# Redesigning a minibinder against an archaeal DUF424 protein

Target, a DUF424 domain-containing protein from Candidatus Micrarchaeota: MSLYLKVHENKEGRVIAVCDGDLIGKVLTDGNAHMDLDRYRGFYVGKEVEDGEVKKELTTFSSINMVGKHAVGIALEMGLANKQDVMYIKNIPYIQIYKI

Starting binder, 92 residues: MRKLTKKQLEVVKLMKEQVLEQIKQGAKEAIVIVPAKINGKEREETYVILIPEGITEKQIEEKLKQVIRIEAALAEEFGSLPAGSKIVILNN

Structure prediction before any mutation:
């Protein structure tokens, strides 16, 4: 299962965006939740990467934005997020975390 | 630094109130819910805010302003807030 990674770095902060590859191009709607991974694929694509490169980039961040079971699983494995921080849309896990 | 609008400062105030309340309850992270717009509809956005030990109220406010500056910069680049967010996706 592929992962896409994009690092957004500017003077305001460093945002790490990660998405499971099979989710790119999908539009997810669930009650009041809406996630358009087609229109906004440019936030996550980046480049196609392995777990190790994702873990490397996750050592330094202002924010992480991760979508999918594989992507979110890496953050949980690293202890960057707890299971209660994980949100769901149509049974797809995602996290959006800011470090202050 | 980028100057925040009145609406953005109102969002910062709402975030700060929620962070401070959860710190009083012993939380080391805060689940913060703020108003948003998606396709012209009023919605809510949920943030997880990781709170360092020993942070002061003044520091919390300044850091939350930085959060909103980051969100504003991303929205400017992508024309709306990024995917993985319940916040505003503007379609014209």
């Amino acid at each position: 299962m592929s992962l896409y990674l994009k690092v957004h770095e500017n003077k305001e902060g460093r945002v790490i965006a990660v998405c499971d590859g099979d989710l790119i191009g999908k539009v997810l709607t669930d009650g009041n939740a809406h996630m358009d991974l087609d229109r906004y694929r440019g936030f996550y694509v980046g480049k196609e990467v392995e777990d190790g490169e994702v873990k490397k980039e996750l050592t330094t961040f202002s924010s992480i934005n991760m979508v999918g079971k594989h992507a979110v699983g890496i953050a949980l494995e690293m202890g960057l997020a707890n299971k209660q921080d994980v949100m769901y849309i149509k049974n797809i896990p995602y996290i959006q975390i800011y470090k202050i | 630094m980028r100057k925040l609008t009145k609406k953005q400062l109102e969002v910062v105030k709402l975030m700060k109130e929620q962070v401070l309340e959860q710190i009083k309850q012993g939380a080391k992270e805060a689940i913060v819910i703020v108003p948003a717009k998606i396709n012209g509809k009023e919605r809510e956005e949920t943030y997880v805010i990781l709170i360092p030990e020993g942070i002061t109220e003044k520091q919390i406010e300044e850091k939350l302003k930085q959060v909103i500056r980051i969100e504003a910069a991303l929205a400017e680049e992508f024309g709306s807030l990024p995917a993985g967010s319940k916040i505003v996706i503007l379609n014209n």

The binder's second strand pairs with the target's last strand, from Gln96 to Ile100. Its second helix lies across target Glu12, Tyr98 and Phe43, and the following loop reaches target Tyr40.

All structures and binding effects here come from computation, not measurement. Each design mutates the baseline, the best binder so far. Mutated residues are the binder's, and the residues they contact are the target's.

## The paired strand and the second helix

Design 1 combines Glu45Leu, Tyr47Gln and Phe78Leu. Glu45 has no steady contact, Tyr47 rests on Tyr98, and Phe78 covers His8, Gly42 and Phe43. Computed binding is essentially unchanged. Gln47 still meets Tyr98, while Leu78 keeps only Phe43, which binder Ile87 now also touches. Neither ring appears essential.

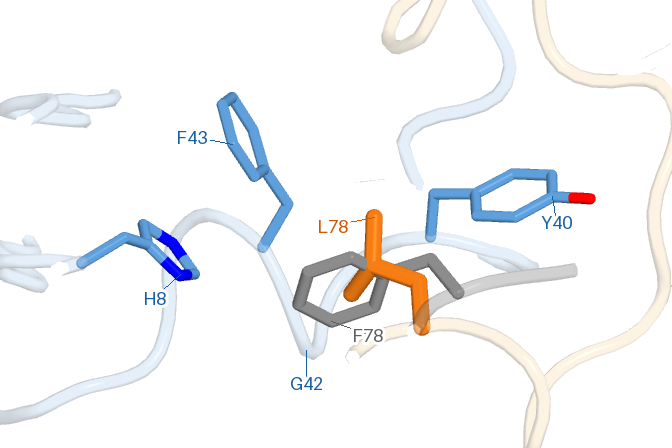
Phe78Leu beside target His8, Tyr40, Gly42 and Phe43, with the old side chain gray, the new one orange and the target blue. Throughout, dashed lines are the polar contacts of just the one model drawn; the description keeps to bonds found in a majority of the models.

Design 2 carries Val48Phe, Ile70Ala and Glu71Arg. Val48 pairs its backbone with Gln96 and Tyr98, Ile70 lies against Glu12, Gly13 and Tyr98, and Glu71 hydrogen-bonds to Tyr98. The design underperforms in silico. Phe48 reaches Asp85 and Met87 but loses the Gln96 bond, Ala70 only grazes Glu12, and Arg71 bonds to Gln96 and Tyr98. Weaker strand pairing and a gap under the helix may outweigh the additions.

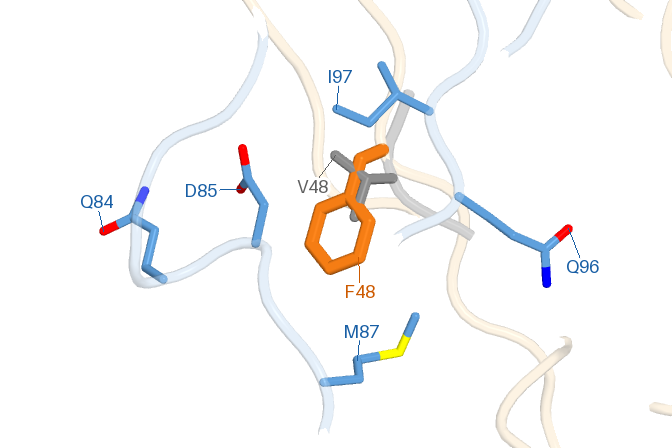
Val48Phe with target Asp85, Met87, Gln96 and Ile97.

Design 3 introduces Ile51Pro, Lys63His and Gly84Asn. Ile51 brushes Ile100, Lys63 leans on it, and Gly84 skims Tyr94 and Gln96. Predicted affinity holds level. In a shifted pose, His63 bonds to the Ile100 backbone and Asn84 to those of Asn32 and His34, but binder Val48 loses its bond to Tyr98. Gains and losses seem to cancel.

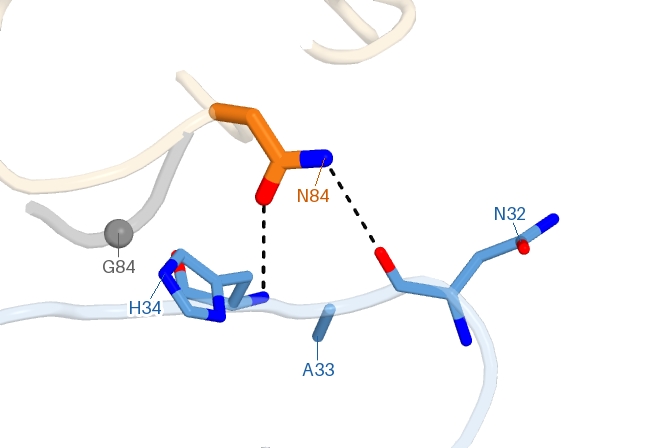
Gly84Asn near target Asn32, Ala33 and His34, with the old binder laid onto the new pose.

Design 4 makes the single mutation Ile89Tyr, at a loop position with no steady target contact. Computed binding stays about the same. The tyrosine finds no lasting partner either, which probably explains the indifference.

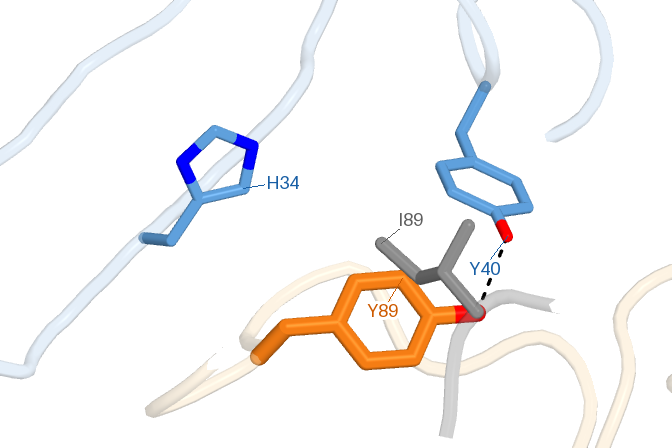
Ile89Tyr with target His34 and Tyr40, the old binder superposed on the new pose.

Design 5 joins Ile38Tyr and Gln66Tyr to Phe78Leu. Ile38 lacks a steady partner, Gln66 bonds to the Glu12 backbone, and Phe78 spans His8, Gly42 and Phe43. It performs on a par with the baseline in silico. Tyr38 bonds to His34 and Asp36, Tyr66 keeps the Glu12 bond, and Leu78 again holds only Phe43. The extra contacts bring no evident net benefit.

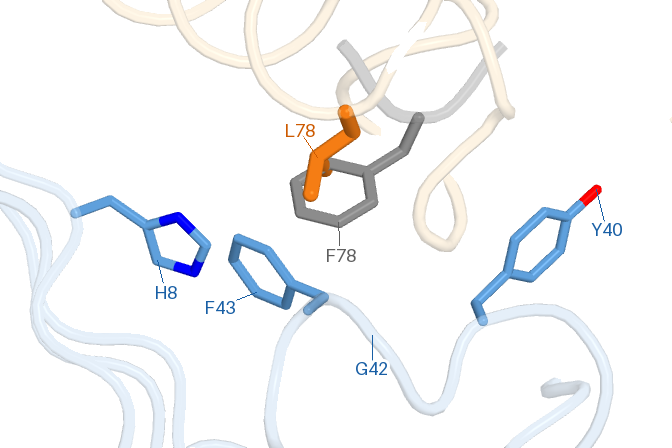
Phe78Leu against target His8, Tyr40, Gly42 and Phe43.

Design 6 contains Arg69Phe, Ile70Val and Asn91Asp. Arg69 and Ile70 both lie on Glu12, Ile70 also meets Gly13 and Tyr98, and Asn91 has no steady contact. Computed binding goes down sharply. The pose moves, and Phe69 and Val70 touch only Glu12. Thinner packing and the loss of a positive charge beside that acid are both plausible causes.

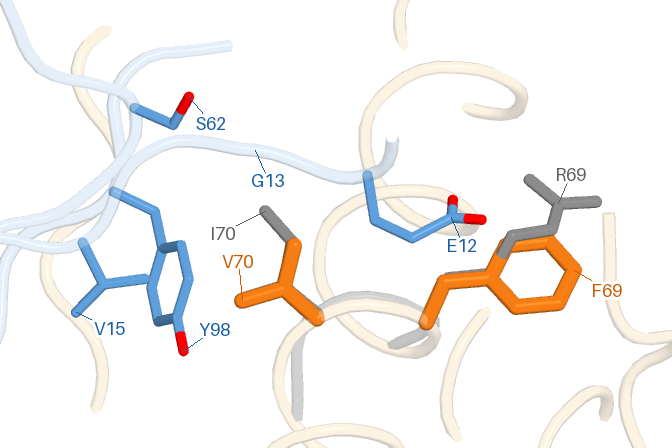
Ile70Val and Arg69Phe with target Glu12, Gly13 and Tyr98.

Design 7 brings Tyr47Arg, Ile55Met and Ile70Trp. The original residues rest on Tyr98, on Ile100, and on Glu12, Gly13 and Tyr98, respectively. The set is expected to reduce affinity. Arg47 adds Gln96, Met55 keeps Ile100, and Trp70 trades Tyr98 for Ser62 and a bond to the Glu12 backbone. The contacts offer no clear explanation, though isoleucine may fit position 70 better than smaller or larger residues.

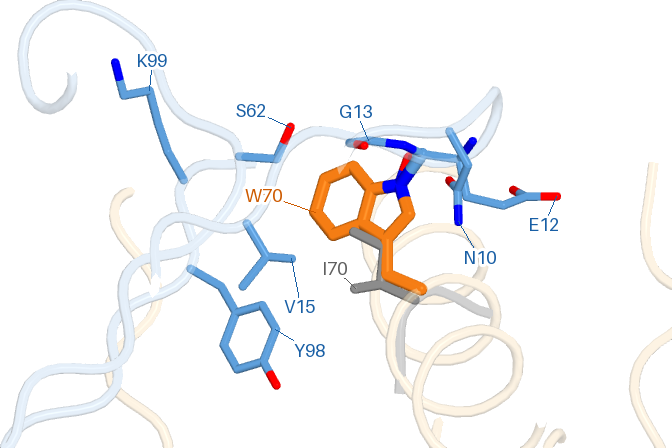
Ile70Trp among target Glu12, Gly13, Ser62 and Tyr98.

## The first strand and the loop after the helix

Design 8 combines Glu29Ile, Arg69Gln and Ala83Glu. Glu29 sits near the like-charged Asp85, Arg69 lies on Glu12, and Ala83 grazes Met35, Tyr44 and Asn65. It underperforms badly in silico. No reliable binding arrangement emerges, so there are no contacts to interpret.

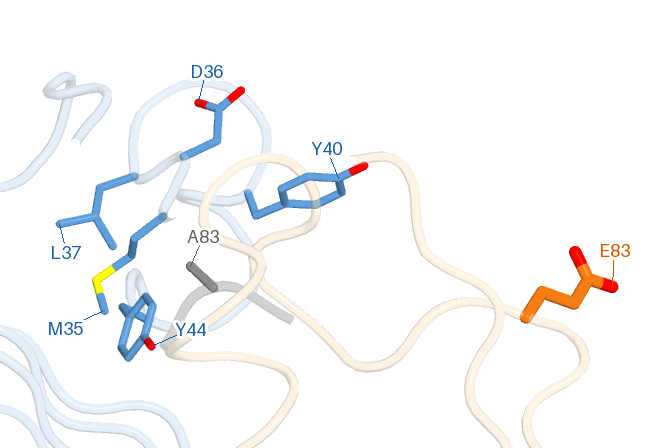
Ala83Glu laid onto the earlier pose, near target Met35, Asp36 and Tyr44.

Design 9 groups Glu29Ile with Arg43Lys and Gln66Leu. Glu29 neighbours Asp85, while Arg43 and Gln66 bond to the backbones of Asn32 and Glu12. Computed binding drops steeply, and the binder's placement is again uncertain. Leucine cannot make glutamine's side-chain bond, but the shared Glu29Ile is also a suspect.

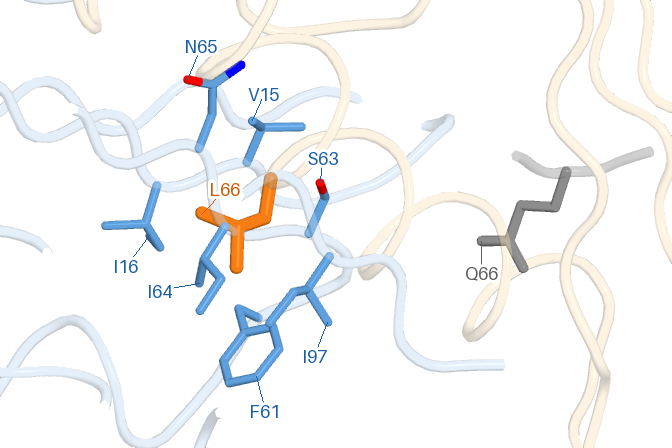
Gln66Leu laid onto the earlier pose, with target Val15, Phe61, Ser63 and Ile97.

Design 10 changes one residue, Gly84Pro, where the glycine only skims Tyr94 and Gln96. It outperforms the baseline in silico and replaces it. Pro84 settles against Tyr44 as the pose shifts, although binder Ile70 leaves Tyr98. Proline likely helps by stiffening the loop and offering a nonpolar ring to an aromatic neighbour.

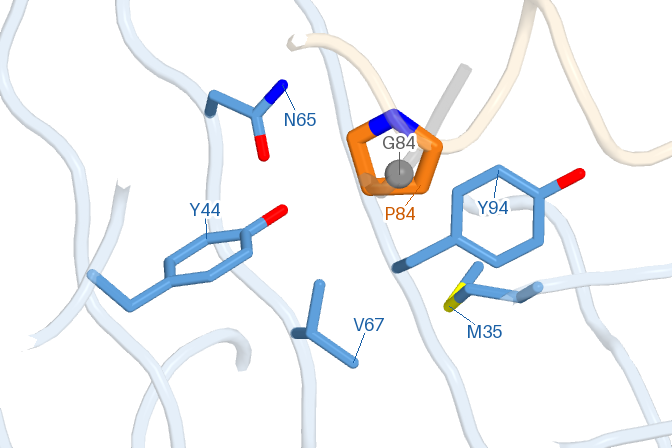
Gly84Pro with target Met35, Tyr44, Asn65 and Tyr94.

Design 11 carries Glu29Ile, Leu64Tyr and Asn91Glu. Glu29 is still close to Asp85, while Leu64 and Asn91 lightly touch Ile100 and Asn32. These mutations are expected to reduce affinity greatly, and no trustworthy pose results. Glu29Ile has now accompanied three such collapses, though never alone. Removing an apparent charge repulsion may cost something that the contacts do not reveal.

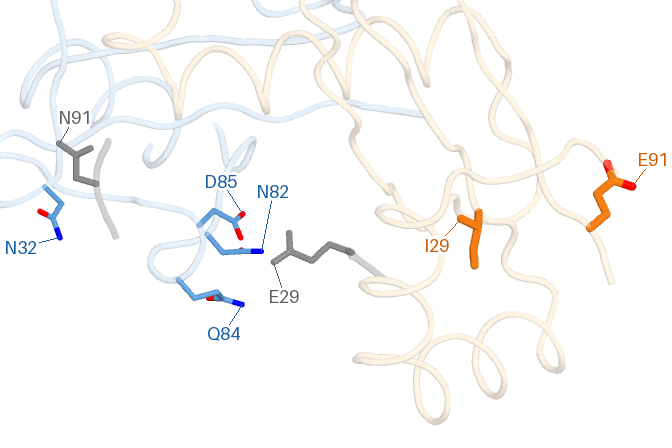
Glu29Ile and Asn91Glu laid onto the earlier pose, near target Asn32, Asn82 and Asp85.

Design 12 introduces Lys63Leu, Leu81Met and Lys86Leu. Lys63 leans on Ile100, Leu81 lies on Tyr40 and bonds to it through its backbone, and Lys86 brushes Gln96 and Tyr98. Computed binding goes down. Leu63 keeps Ile100, but Met81 and Leu86 make only glancing contact. The shifted pose also separates binder Val48 from Asp85 and Ile97, so both loop and strand may be less well seated.

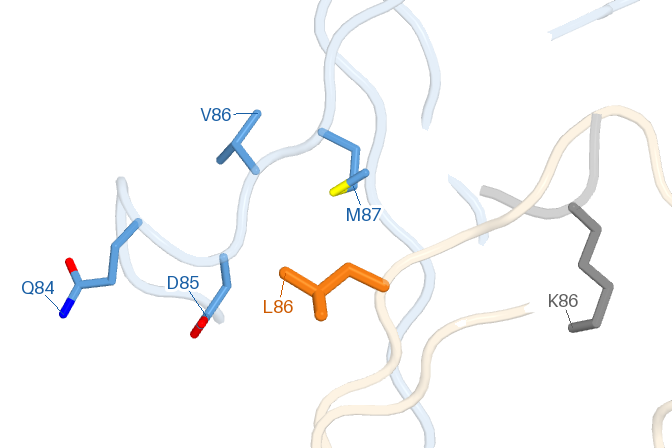
Lys86Leu near target Asp85, Val86 and Met87, with the old binder laid onto the new pose.

Design 13 contains Leu74Asp, Pro84Gln and Ile87Met. Leu74 nestles among His8, Val15 and Phe43, Pro84 meets Tyr44, and Ile87 meets Met35. It underperforms by a wide margin in silico. Asp74 and Gln84 hardly reach the target, and the binder shifts so that Met87 pairs with Gln96 and Tyr98. A charge on a largely nonpolar patch is a likely cost, as is losing the proline.

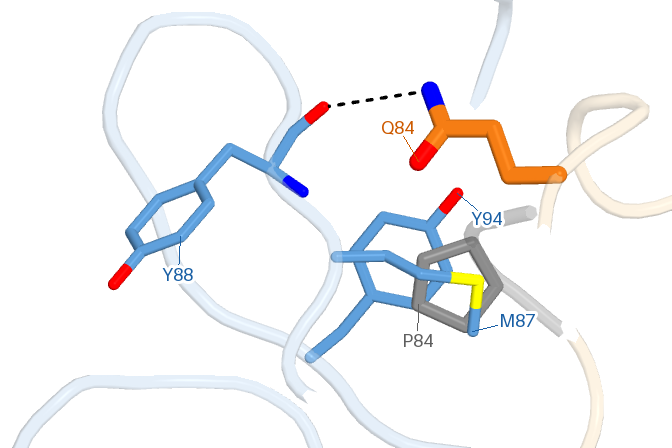
Pro84Gln with target Met87, Tyr88 and Tyr94, the old binder superposed on the new pose.

Design 14 makes Thr46Arg, Tyr47Leu and Ile87Trp. Thr46 has no steady partner, Tyr47 rests on Tyr98, and Ile87 on Met35. Computed binding goes up, and all three mutations enter the baseline. In an adjusted pose, Arg46 reaches Met87 and the Val86 backbone, Leu47 covers Gln96 and Tyr98, and Trp87 lies against Tyr98. Fuller coverage of the target's strand may explain the gain, which cannot be assigned to one mutation.

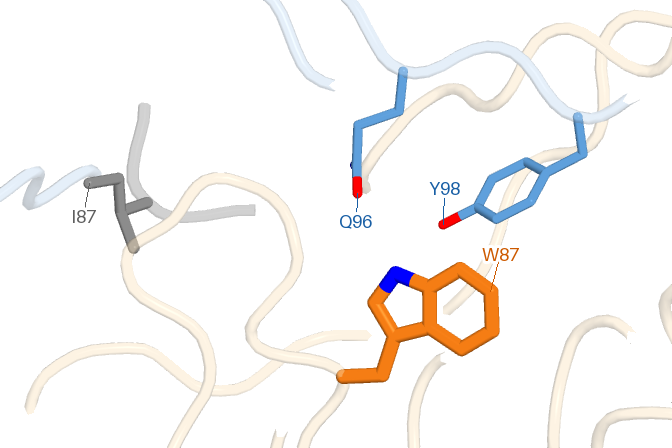
Ile87Trp beside target Gln96 and Tyr98, with the old binder laid onto the new pose.

## Around target Ala33 and His34

Design 15 combines Ile31Thr, Ile38Glu and Leu81Pro. In the current baseline, Ile31 touches Asp85, Ile38 lies on Ala33 and His34, and Leu81 only grazes Tyr40. The trio is expected to enhance affinity and is carried forward. Thr31 hydrogen-bonds to Asp85, Glu38 keeps its packing and bonds to the His34 backbone, and Pro81 makes a backbone bond to Tyr40. Matching polar groups with polar partners plausibly helps, though the individual shares are unknown.

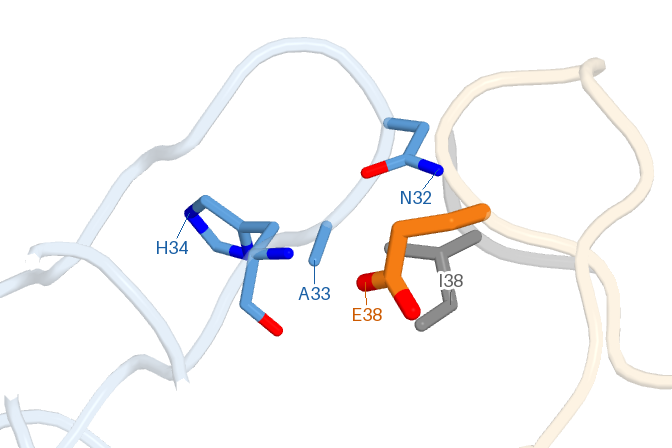
Ile38Glu with target Asn32, Ala33 and His34.

Design 16 carries Glu38Ser, Gln66Phe and Glu71Asp. Glu38 holds Ala33 and His34, Gln66 bonds to Glu12, and Glu71 to Tyr98. Computed binding falls a long way. Ser38 keeps the His34 bond without the packing, Phe66 touches Glu12 without bonding, and Asp71 retains Tyr98. Binder Arg69 also leaves Glu12, so a looser hold there may contribute.

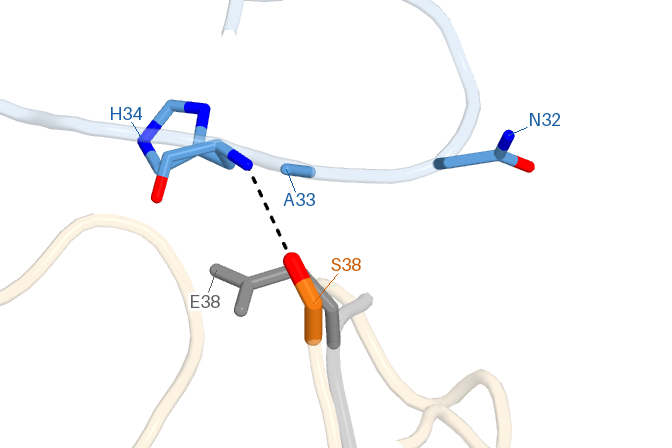
Glu38Ser beside target Asn32, Ala33 and His34.

Design 17 brings Glu38Arg, Arg43Phe and Ile49Leu. Glu38 lies on Ala33 and His34, Arg43 on Asn32 and Ala33, and Ile49 on Tyr98 and Ile100. The design underperforms in silico. Leu49 preserves its contacts, but Arg38 and Phe43 of the binder both lose Ala33, and the bond to His34 disappears. Poorer coverage of this strand is a reasonable explanation.

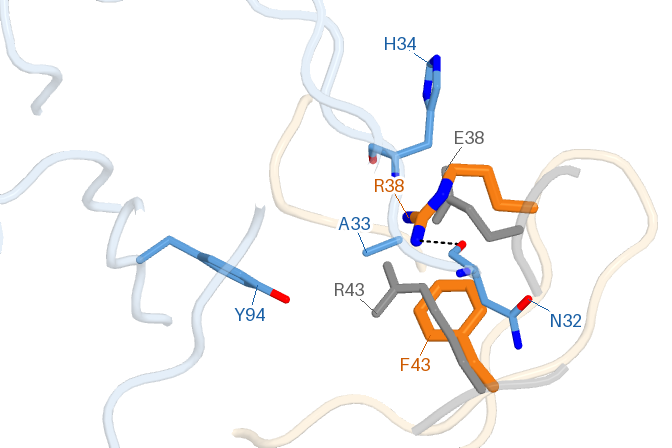
Glu38Arg and Arg43Phe with target Asn32, Ala33, His34 and Tyr94.

Design 18 introduces Glu38Val, Leu50Val and Pro52Thr. Glu38 covers Ala33 and His34, Leu50 touches Phe61 and Ile97 while pairing with the target's last strand, and Pro52 meets Ile100. Predicted affinity scarcely moves. Val38 keeps the packing without the bond, Val50 keeps only its backbone pairing, and Thr52 adds bonds to Ile100 that may compensate.

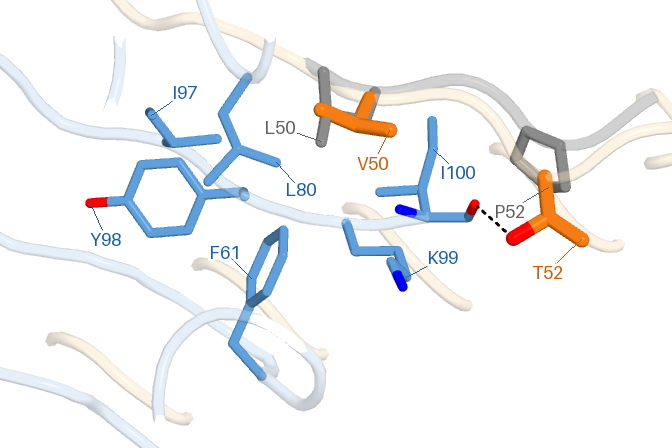
Leu50Val and Pro52Thr with target Phe61, Ile97, Tyr98 and Ile100.

Design 19 contains Glu38Asp, Ala73Ile and Ala83Asn. Glu38 engages Ala33 and His34, Ala73 skims Asn10 and Glu12, and Ala83 touches Met35 and bonds to Tyr44. It matches the baseline in silico without displacing it. Asp38 preserves the glutamate's contacts, Ile73 presses on Asn10 and Glu12, and Asn83 adds Asp36 and Asn65. Why these additions bring no gain is unclear.

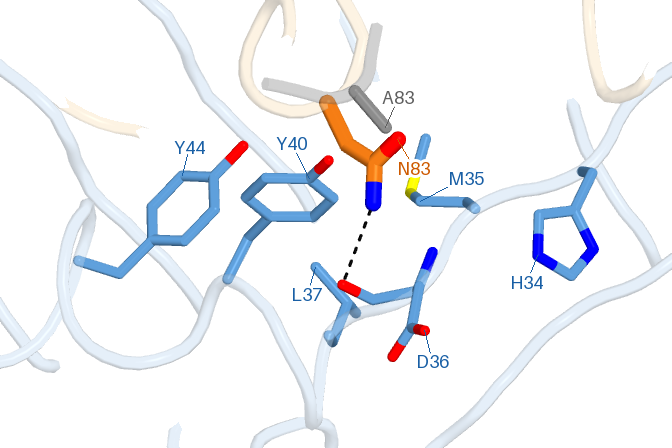
Ala83Asn among target Met35, Asp36, Tyr40 and Tyr44.

## The assembled interface

The best binder overall is design 15, which carries Ile31Thr, Ile38Glu, Thr46Arg, Tyr47Leu, Leu81Pro, Gly84Pro and Ile87Trp. It far outperforms the starting design in silico, with a confidently predicted interface.

Final sequence: MRKLTKKQLEVVKLMKEQVLEQIKQGAKEATVIVPAKENGKEREERLVILIPEGITEKQIEEKLKQVIRIEAALAEEFGSPPAPSKWVILNN

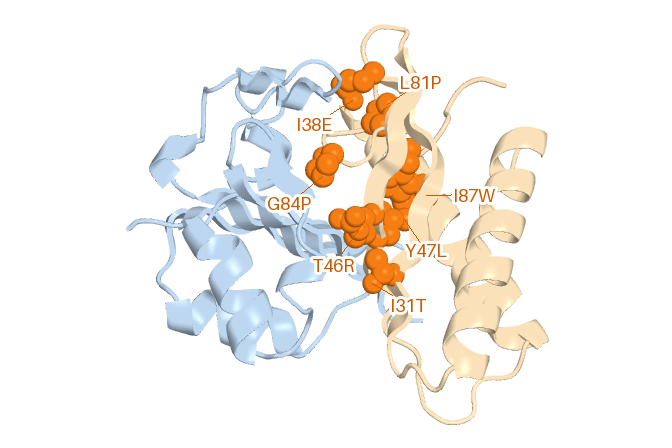
The final complex, with the target pale blue, the binder pale orange and the side chains that differ from the start as orange spheres.

The predictions favor a binder whose residues 48 and 50 pair by backbone with target Gln96, Tyr98 and Ile100. Around target Tyr98, they favor nonpolar cover from binder Leu47, Ile49 and Trp87 and a hydrogen bond from Glu71. The helix appears to need isoleucine at 70, a nonpolar residue at 74 facing target Val15 and Phe43, and a hydrogen-bonding side chain at 66 for target Glu12.

In the loop, proline at 84 is the only mutation predicted to help on its own, and in the final model it meets target Met35, Asn65, Tyr94 and Gln96. Pro81, Arg46 and a hydroxyl at 31 facing target Asp85 are favored as parts of combinations. Position 38 accepts glutamate, aspartate or valine, all of which cover target Ala33 and His34.

The predictions argue against a charge at 74, resizing Ile70, uncovering target Ala33, and isoleucine in place of Glu29, which bonds to target Asn82 in the final model. Each of these warnings rests on designs with several mutations, so the blame remains an inference.